# Side-chain requirements for an antibody against a Streptomyces GIY-YIG protein

The starting design was an antibody Fv modelled against helices and adjoining loops of a GIY-YIG nuclease family protein from an unclassified Streptomyces.

Target sequence: MTDDGRTALYRLFDEEGRLLYVGVTSNPSKRWSFHKRKKAWWPLVRIREIEWYLSRTEALTMEAQEIATKRPLHNADRGWQYLLRPEVVVSSSGFVPPTRGTTKLPVPSRRDLQELEQAVQTVQEQRSSGSSAAPHVELPARDERIETRRAFGLAQEKISSVFGVTTLRFSWWELGHKEPSGWDRLAYVRALEAMARVVERRMASDS

Starting design: VH: EVQLVESGGNLVQPGGSLRLSCEVSGFDINKYEMSWVRQAPGQGLEWLSIIDDGGDVDYAESVKDRFTISRPDSKNTLYLQMNSLRAEDTGTYFCARPGFDGDTFTYVWGQGTTVTVSS VL: DIQMTQSPSSLSASVGDRVTITCQASQDILNFLNWYQQKPGKAPKLLIYGASNLQTGVSSKFSGSGSGTHFTLTISSLQPEDIATYYCQQYYTPQGSFGGGTKVEIK

This is the structural model for those sequences.
């Protein structure tokens, strides 16, 4: 049941003001009842902040940014569900195998994929022209990069082939264990921008 | 068929040098991560080094500054140059290709080549 | 570097027993963990990848579980062909470190 299409971003704090958890829900009262039943840290909660968004996609984007930048004490379990593949469901006790038909993830259209591929090809053409070194660009934060790829709907294996790198190397880029350099860094930033543009257009169409 | 064949294992004195080779077939070595792993007699597996598909390298602390991994562009061969060898470097050295084939992880191993460091 | 601590270092069990081997990571490695079986004189064989995914062609008597820092490999019914040394390995970082191994024998 959609609650008028609005989605709450919520923040839970303890009495010392430490950020315990960030989440999204269309029904905060039901979500509090769930946490009370399932989470050992729930008795620590003293302050609950709520910020309403017009769409779930927008709230999820802000949730990912909050988790990446503010590092809530108990959100580690949610980060797992995006690292390998968008369709993989992860619990605090381990991976939960996907149940056929129970999780519906975004799927990029052919046009969406062409836009991503064109962004990367443009960088490769600049590289091949034999011009000067690639301009320096800043990479977005780790969790922002993960969320952008997940929201776009592309598995690590598929996006790595767009860059012409291995799935392992892309995985280490995304996790922050290896840093792309020069032209690869530029290509990655341009790809993230292209994916973000596609995600933004999807959210605008859905509203 | 993907194959990795190590060679160059030998008996060498402490302080000596040795170069191991891993000839690969069935794939382009420059498109994959390649790794060296060793196993001392009766002991466990020890990761030593990796070169990624972009040419970046990493080393275990135990061999850093003594070992060099490389793969020249014109050959389908991975090398491990080992300098300042010590008795604890004795063991079987495996060449390996870690990575995904689609959503299935693979880890292709060679048969190993034996290095003995003894006076 | 991430240290992987395996326990026990060896075990002896009867045919048909359920065997559990554990692996502890020095930091959170999510689910980026492999399990290998190695028989004497042979290269290691991948059994489980991503903590819980069974490799193609591997018997379903092997199963893996865990995430974060604590992982287990289970052999549901030990048989003579399962006598081997078992290793965990993290691939969360490029330094792909291995556990110390668990030697499994039959009483």
């Amino acid at each position: 049941m959609t609650d008028d299409g609005r989605t709450a971003l919520y923040r839970l704090f303890d009495e010392e003001g430490r950020l315990l958890y960030v989440g999204v829900t269309s029904n905060p009262s039901k979500r509090w009842s769930f946490h009370k039943r399932k989470k050992a840290w729930w008795p620590l909660v003293r302050i609950r902040e709520i910020e309403w968004y017009l769409s779930r996609t927008e709230a999820l984007t802000m949730e990912a940014q909050e988790i990446a930048t503010k590092r809530p004490l108990h959100n580690a379990d949610r980060g797992w569900q995006y690292l390998l593949r968008p369709e993989v469901v992860v619990s605090s006790s381990g991976f939960v195998p996907p149940t056929r038909g129970t999780t519906k993830l975004p799927v990029p259209s052919r046009r969406d994929l062409q836009e991503l591929e064109q962004a990367v090809q443009t960088v490769q053409e600049q590289r091949s022209s034999g011009s000067s070194a690639a301009p320096h660009v800043e990479l977005p934060a780790r969790d922002e990069r993960i969320e952008t790829r997940r929201a776009f709907g592309l598995a690590q294996e598929k996006i790595s082939s767009v860059f012409g790198v291995t799935t392992l190397r892309f995985s280490w880029w995304e996790l922050g264990h290896k840093e792309p350099s020069g032209w690869d860094r530029l290509a990655y930033v341009r790809a993230l921008e292209a994916m973000a543009r596609v995600v933004e257009r999807r959210m605008a169409s859905d509203s | 068929e993907v194959q990795l064949v190590e060679s160059g294992g030998n008996l060498v004195q402490p302080g000596g040098s040795l170069r191991l080779s891993c000839e690969v077939s069935g794939f382009d070595i420059n498109k994959y991560e390649m790794s060296w792993v060793r196993q001392a007699p009766g002991q466990g597996l020890e990761w030593l080094s990796i070169i990624d598909d972009g040419g970046d390298v990493d080393y275990a602390e135990s061999v850093k500054d003594r070992f060099t991994i490389s793969r020249p562009d014109s050959k389908n061969t991975l090398y491990l140059q080992m300098n300042s060898l010590r008795a604890e470097d004795t063991g079987t050295y495996f060449c390996a290709r870690p990575g995904f084939d689609g959503d299935t992880f693979t880890y292709v191993w060679g048969q190993g080549t034996t290095v003995t460091v003894s006076s | 570097d991430i240290q992987m601590t395996q326990s026990p270092s060896s075990l002896s069990a009867s045919v048909g027993d359920r065997v559990t081997i554990t692996c502890q990571a020095s930091q959170d490695i999510l689910n980026f963990l492999n399990w290998y079986q190695q028989k004497p004189g042979k290269a290691p064989k991948l059994l489980i990848y991503g903590a819980s995914n069974l490799q193609t062609g591997v018997s379903s008597k092997f199963s893996g579980s865990g995430s974060g820092t604590h992982f287990t490999l289970t052999i549901s019914s030990l048989q003579p062909e399962d006598i081997a040394t078992y290793y965990c390995q993290q691939y969360y970082t490029p330094q792909g470190s291995f556990g110390g191994g668990t030697k499994v024998e039959i009483k």

Every structure and binding outcome described here was predicted by computation rather than measured. Numbering is sequential along each chain; HC and LC mark the antibody's heavy and light chains, and unprefixed residues belong to the target.

The heavy chain met a basic patch with acidic side chains, HC D53 pairing with R169, and HC D52 and HC D58 with K178. HC E33 hydrogen-bonded to T166, while the third heavy-chain loop gathered around L168. The third light-chain loop lay across W172, L175 and H177.

## 1. HC P98G and HC G99F

HC P98 rested against L168, which HC G99 only grazed. Replacing them with glycine and phenylalanine gave a candidate that ranked worse than the start. No reliable pose emerged; a loosened loop or the added bulk could have been responsible.

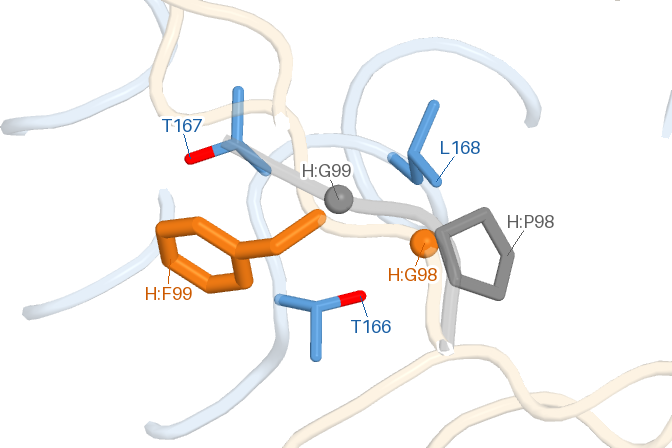
HC P98G and HC G99F overlaid near T166, T167 and L168, with old side chains gray, new ones orange and target residues blue. Each close-up shows one of several predicted models, with close polar atoms joined by dashes; the text goes by what most predictions agree on, which may be fewer bonds.

## 2. HC D56W

Tryptophan replaced HC D56, which lay at the edge of K178. Predicted affinity fell sharply. The complex could not be placed with confidence, but a large neutral ring plausibly suited this basic patch less than a small acid.

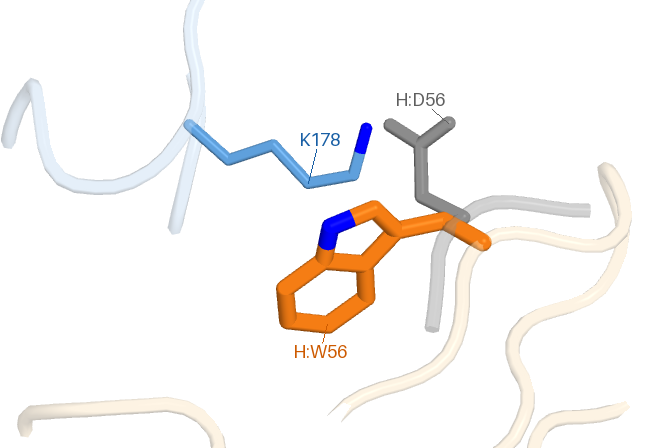
HC D56W beside K178.

## 3. LC Y91R

LC Y91, whose backbone hydrogen-bonded to W172, became arginine. The swap was predicted to weaken binding greatly, and the pose was uncertain. Since arginine retains the same backbone, the missing ring or added charge was the likelier cause.

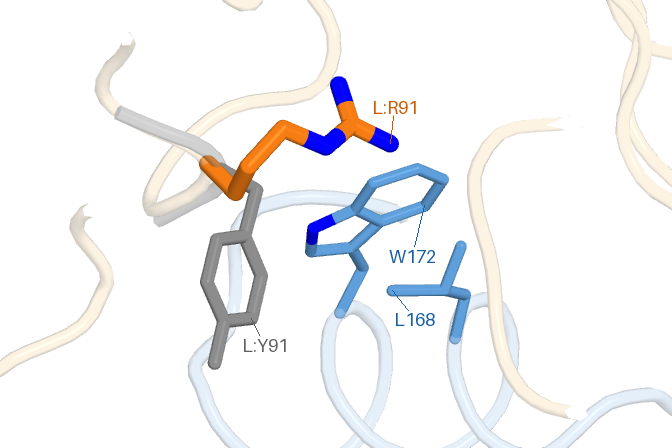
LC Y91R superimposed on the earlier pose, with L168 and W172.

## 4. HC D53L

Leucine took the place of HC D53, which bonded to the T166 backbone and formed a salt bridge with R169. This candidate ranked far worse and had no dependable pose. A bulky hydrocarbon probably fitted poorly among these polar groups.

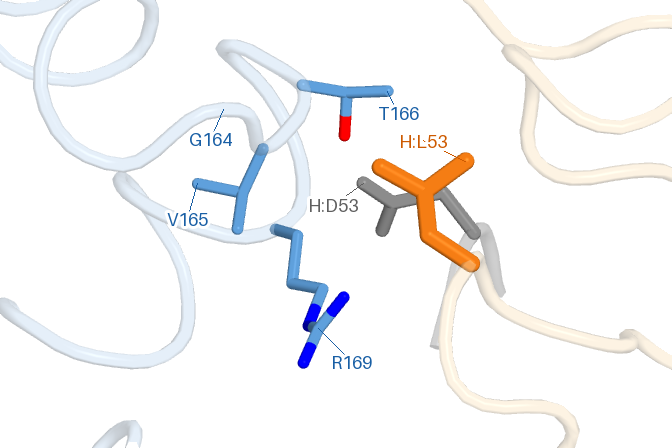
HC D53L overlaid near V165, T166 and R169.

## 5. HC E33H and HC F100N

HC E33 hydrogen-bonded to T166 and touched L168 and W172, while HC F100 lay against T167 and L168. With histidine and asparagine in their places, predicted affinity dropped steeply. The binding geometry was unresolved, and either a disrupted hydrogen bond or lost aromatic packing might have mattered.

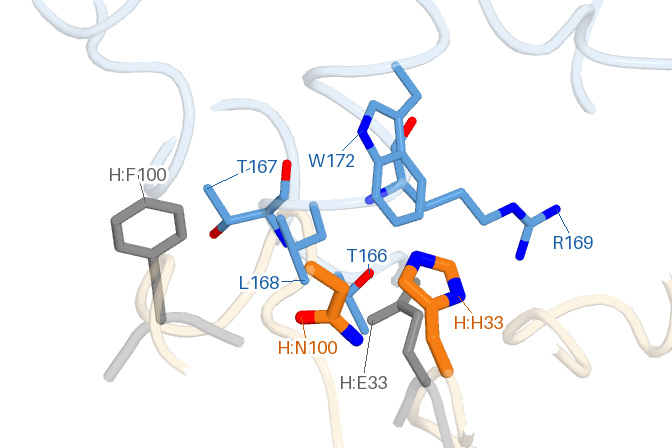
HC E33H and HC F100N overlaid near T166, T167, L168 and W172.

## 6. HC D52W

HC D52, which touched R169 and paired with K178, was swapped for tryptophan. The result ranked worse. No trustworthy contacts were available, although so large a side chain may have crowded the site.

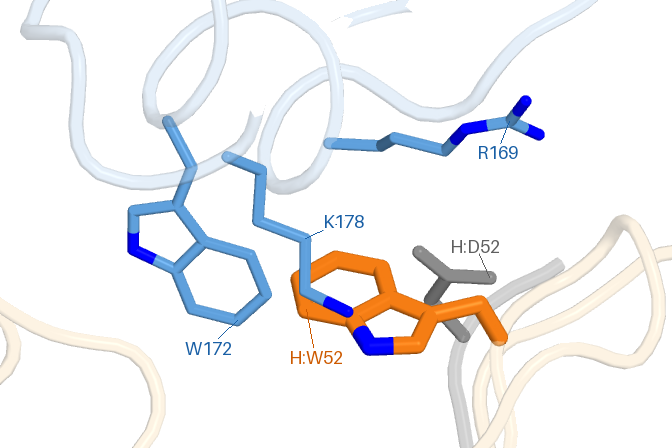
HC D52W on the earlier pose, among R169, W172 and K178.

## 7. HC G54D and HC D103Y

Aspartate replaced HC G54, which brushed R169, and tyrosine replaced HC D103, which had no persistent target contact. Together they were predicted to weaken binding substantially. With no credible pose, the cause remained open, though the loop may have needed glycine's conformational freedom.

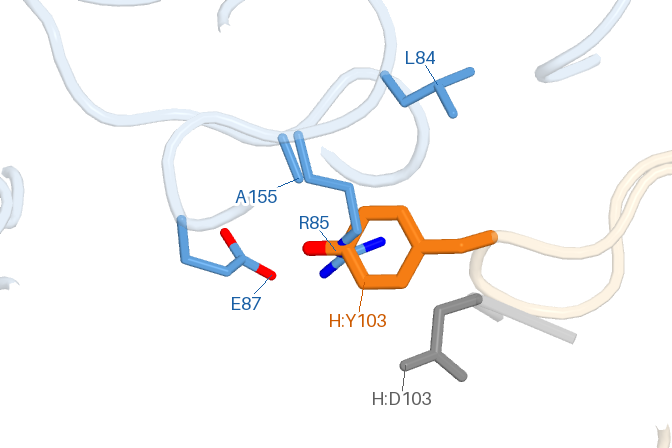
HC D103Y overlaid near L84, R85, E87 and A155.

## 8. HC D52S and LC D28W

This candidate put serine at HC D52, a partner of K178, and tryptophan at LC D28, which lacked a stable contact. Predicted affinity fell, and the placement was unreliable. Serine may have been too short to engage K178, but the tryptophan could equally have been responsible.

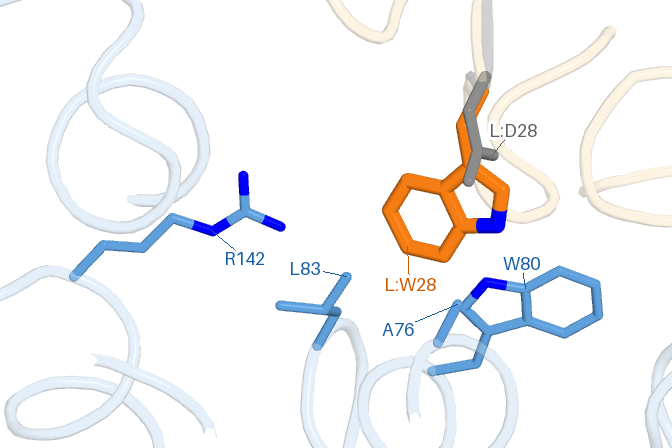
LC D28W overlaid near A76, W80, L83 and R142.

## 9. HC G54S and HC P98S

Serines replaced HC G54, at the fringe of R169, and HC P98, against L168. The pair ranked far worse. No convincing pose was obtained; because glycine and proline both govern backbone shape, either swap could have distorted a loop.

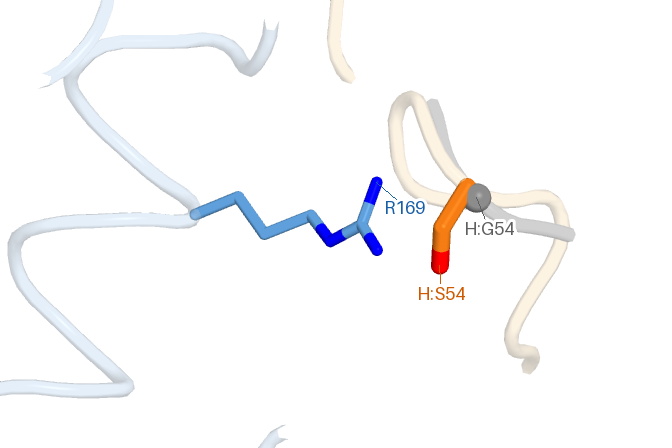
HC G54S on the earlier pose, beside R169.

## 10. HC D53S

HC D53, the partner of T166 and R169, became serine. Predicted affinity was essentially unchanged, and the starting design remained the current lead. Serine only skimmed both residues, and LC Y92 lost its hydrogen bond to R142. The aspartate's charge thus appeared dispensable, suggesting that leucine had suffered from its bulk or hydrophobicity.

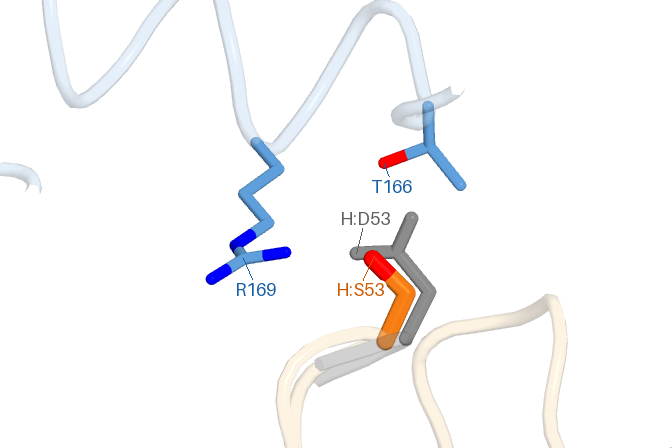
HC D53S with T166 and R169, the old binder overlaid on the new pose.

## 11. HC G54L and HC D58V

HC G54, scarcely touching R169, became leucine, and HC D58, paired with K178, became valine. A large fall in predicted affinity followed, without a settled pose. Valine cannot form a salt bridge, but losing the glycine may also have contributed.

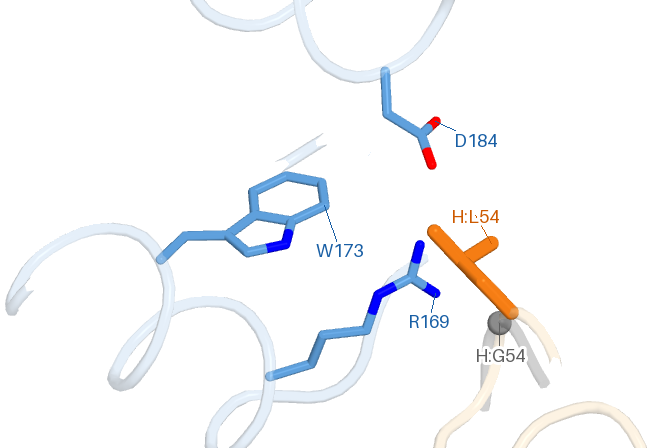
HC G54L overlaid near R169, W173 and D184.

## 12. LC Y91L and LC Y92R

Leucine replaced LC Y91, bonded through its backbone to W172, and arginine replaced LC Y92, which hydrogen-bonded to R142 and lay against L175 and H177. The candidate ranked far worse. Its pose was indeterminate; lost aromatic surface and repulsion from R142 were both plausible causes.

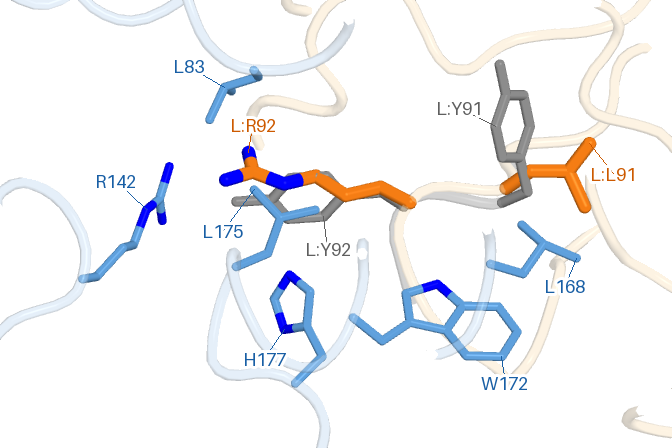
LC Y91L and LC Y92R overlaid near R142, L168, W172, L175 and H177.

## 13. LC N31I

LC N31, in glancing contact with F95, was swapped for isoleucine. The ranking barely moved, so the swap was not kept. The pose shifted and isoleucine settled against Q81, apparently exchanging one peripheral contact for another.

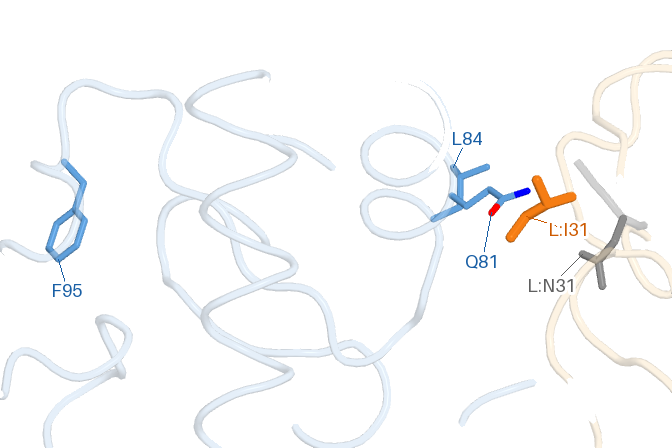
LC N31I with Q81, L84 and F95.

## 14. LC G96S

Serine replaced LC G96, which made no lasting target contact. This candidate ranked better and became the current lead. Serine likewise had no steady partner, but the pose shifted: LC Y91 met L168, HC D53 gained a hydrogen bond to T166, and the LC Y92 backbone gained one to W172. The benefit was probably indirect, through loop shape.

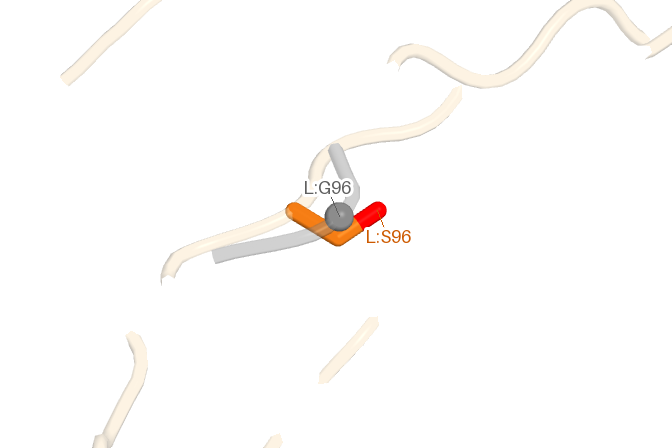
LC G96S, with no target residue near enough to be drawn.

## 15. HC F100Y and LC F32Y

In the lead carrying LC G96S, HC F100 touched T167 and L168, and LC F32 touched L175. Changing both to tyrosine was predicted to strengthen binding, and both swaps were carried forward. In an adjusted pose, HC Y100 retained T167 but left L168, while LC Y32 kept L175, reached S171 and hydrogen-bonded to Q156. That bond offered a likely explanation, although neither swap was tested alone.

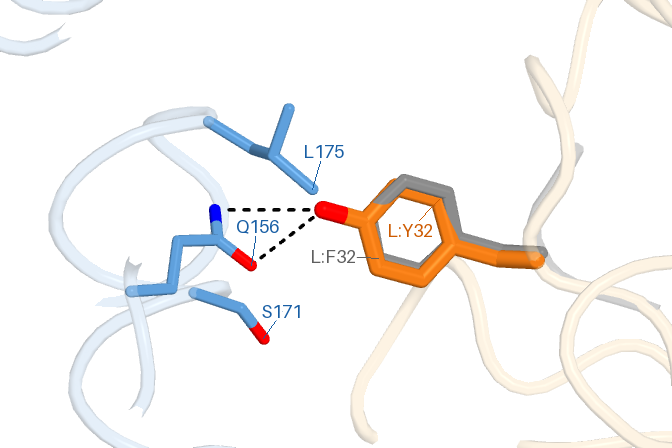
LC F32Y in the new pose, with Q156, S171 and L175.

## 16. HC D52H

HC D52 still touched R169 and paired with K178 in the current lead. When it became histidine, predicted affinity rose, and the swap was retained. The ring lay against W172 and K178, and as the pose shifted, HC D56 formed a salt bridge with R169 and HC D103 reached K158. Histidine perhaps supplied packing that serine could not, without tryptophan's bulk, though those swaps were made in the starting design.

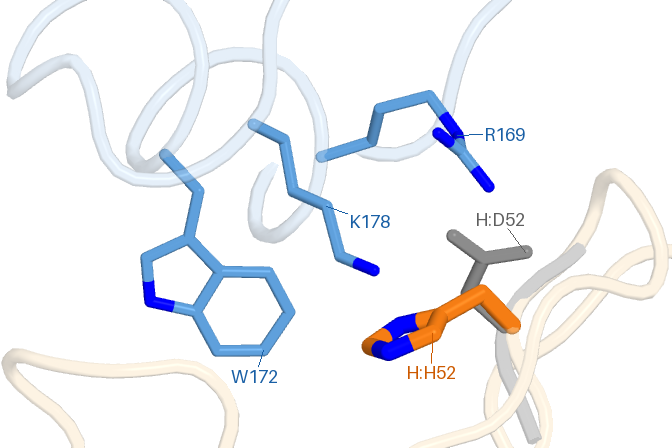
HC D52H in the new pose, with R169, W172 and K178.

## The resulting design and what the predictions favored

The best design combined HC D52H, HC F100Y, LC F32Y and LC G96S. It ranked far better than the start, with a confidently predicted interface.

Final design: VH: EVQLVESGGNLVQPGGSLRLSCEVSGFDINKYEMSWVRQAPGQGLEWLSIIHDGGDVDYAESVKDRFTISRPDSKNTLYLQMNSLRAEDTGTYFCARPGYDGDTFTYVWGQGTTVTVSS VL: DIQMTQSPSSLSASVGDRVTITCQASQDILNYLNWYQQKPGKAPKLLIYGASNLQTGVSSKFSGSGSGTHFTLTISSLQPEDIATYYCQQYYTPQSSFGGGTKVEIK

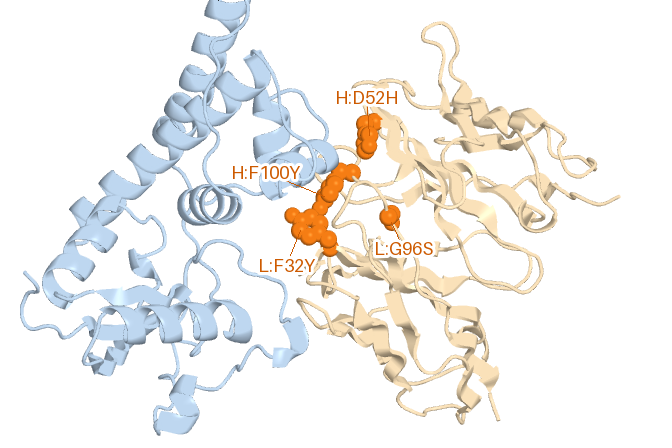
The final complex, with the target pale blue, the binder pale orange and side chains that differ from the start as orange spheres.

The predictions favored acidic side chains facing the target's basic residues: HC D53, HC D56 and HC D58 around R169 and K178, and HC D103 at K158, with HC E33 hydrogen-bonding to T166. Alongside these, they favored a compact ring at HC 52 and tyrosines at HC 100, LC 32, LC 91 and LC 92, which covered the surface from T167 to H177 and bonded to Q156 and R142. Serine was preferred to glycine at LC 96 and tolerated at HC 53.

Single swaps argued against tryptophan at HC 52 or HC 56, leucine at HC 53 and arginine at LC 91. Paired swaps suggested, less firmly, preserving HC G54 and HC P98. Overall, the modelled target preferred polar aromatic packing beside an acidic patch kept free of bulky hydrophobic groups.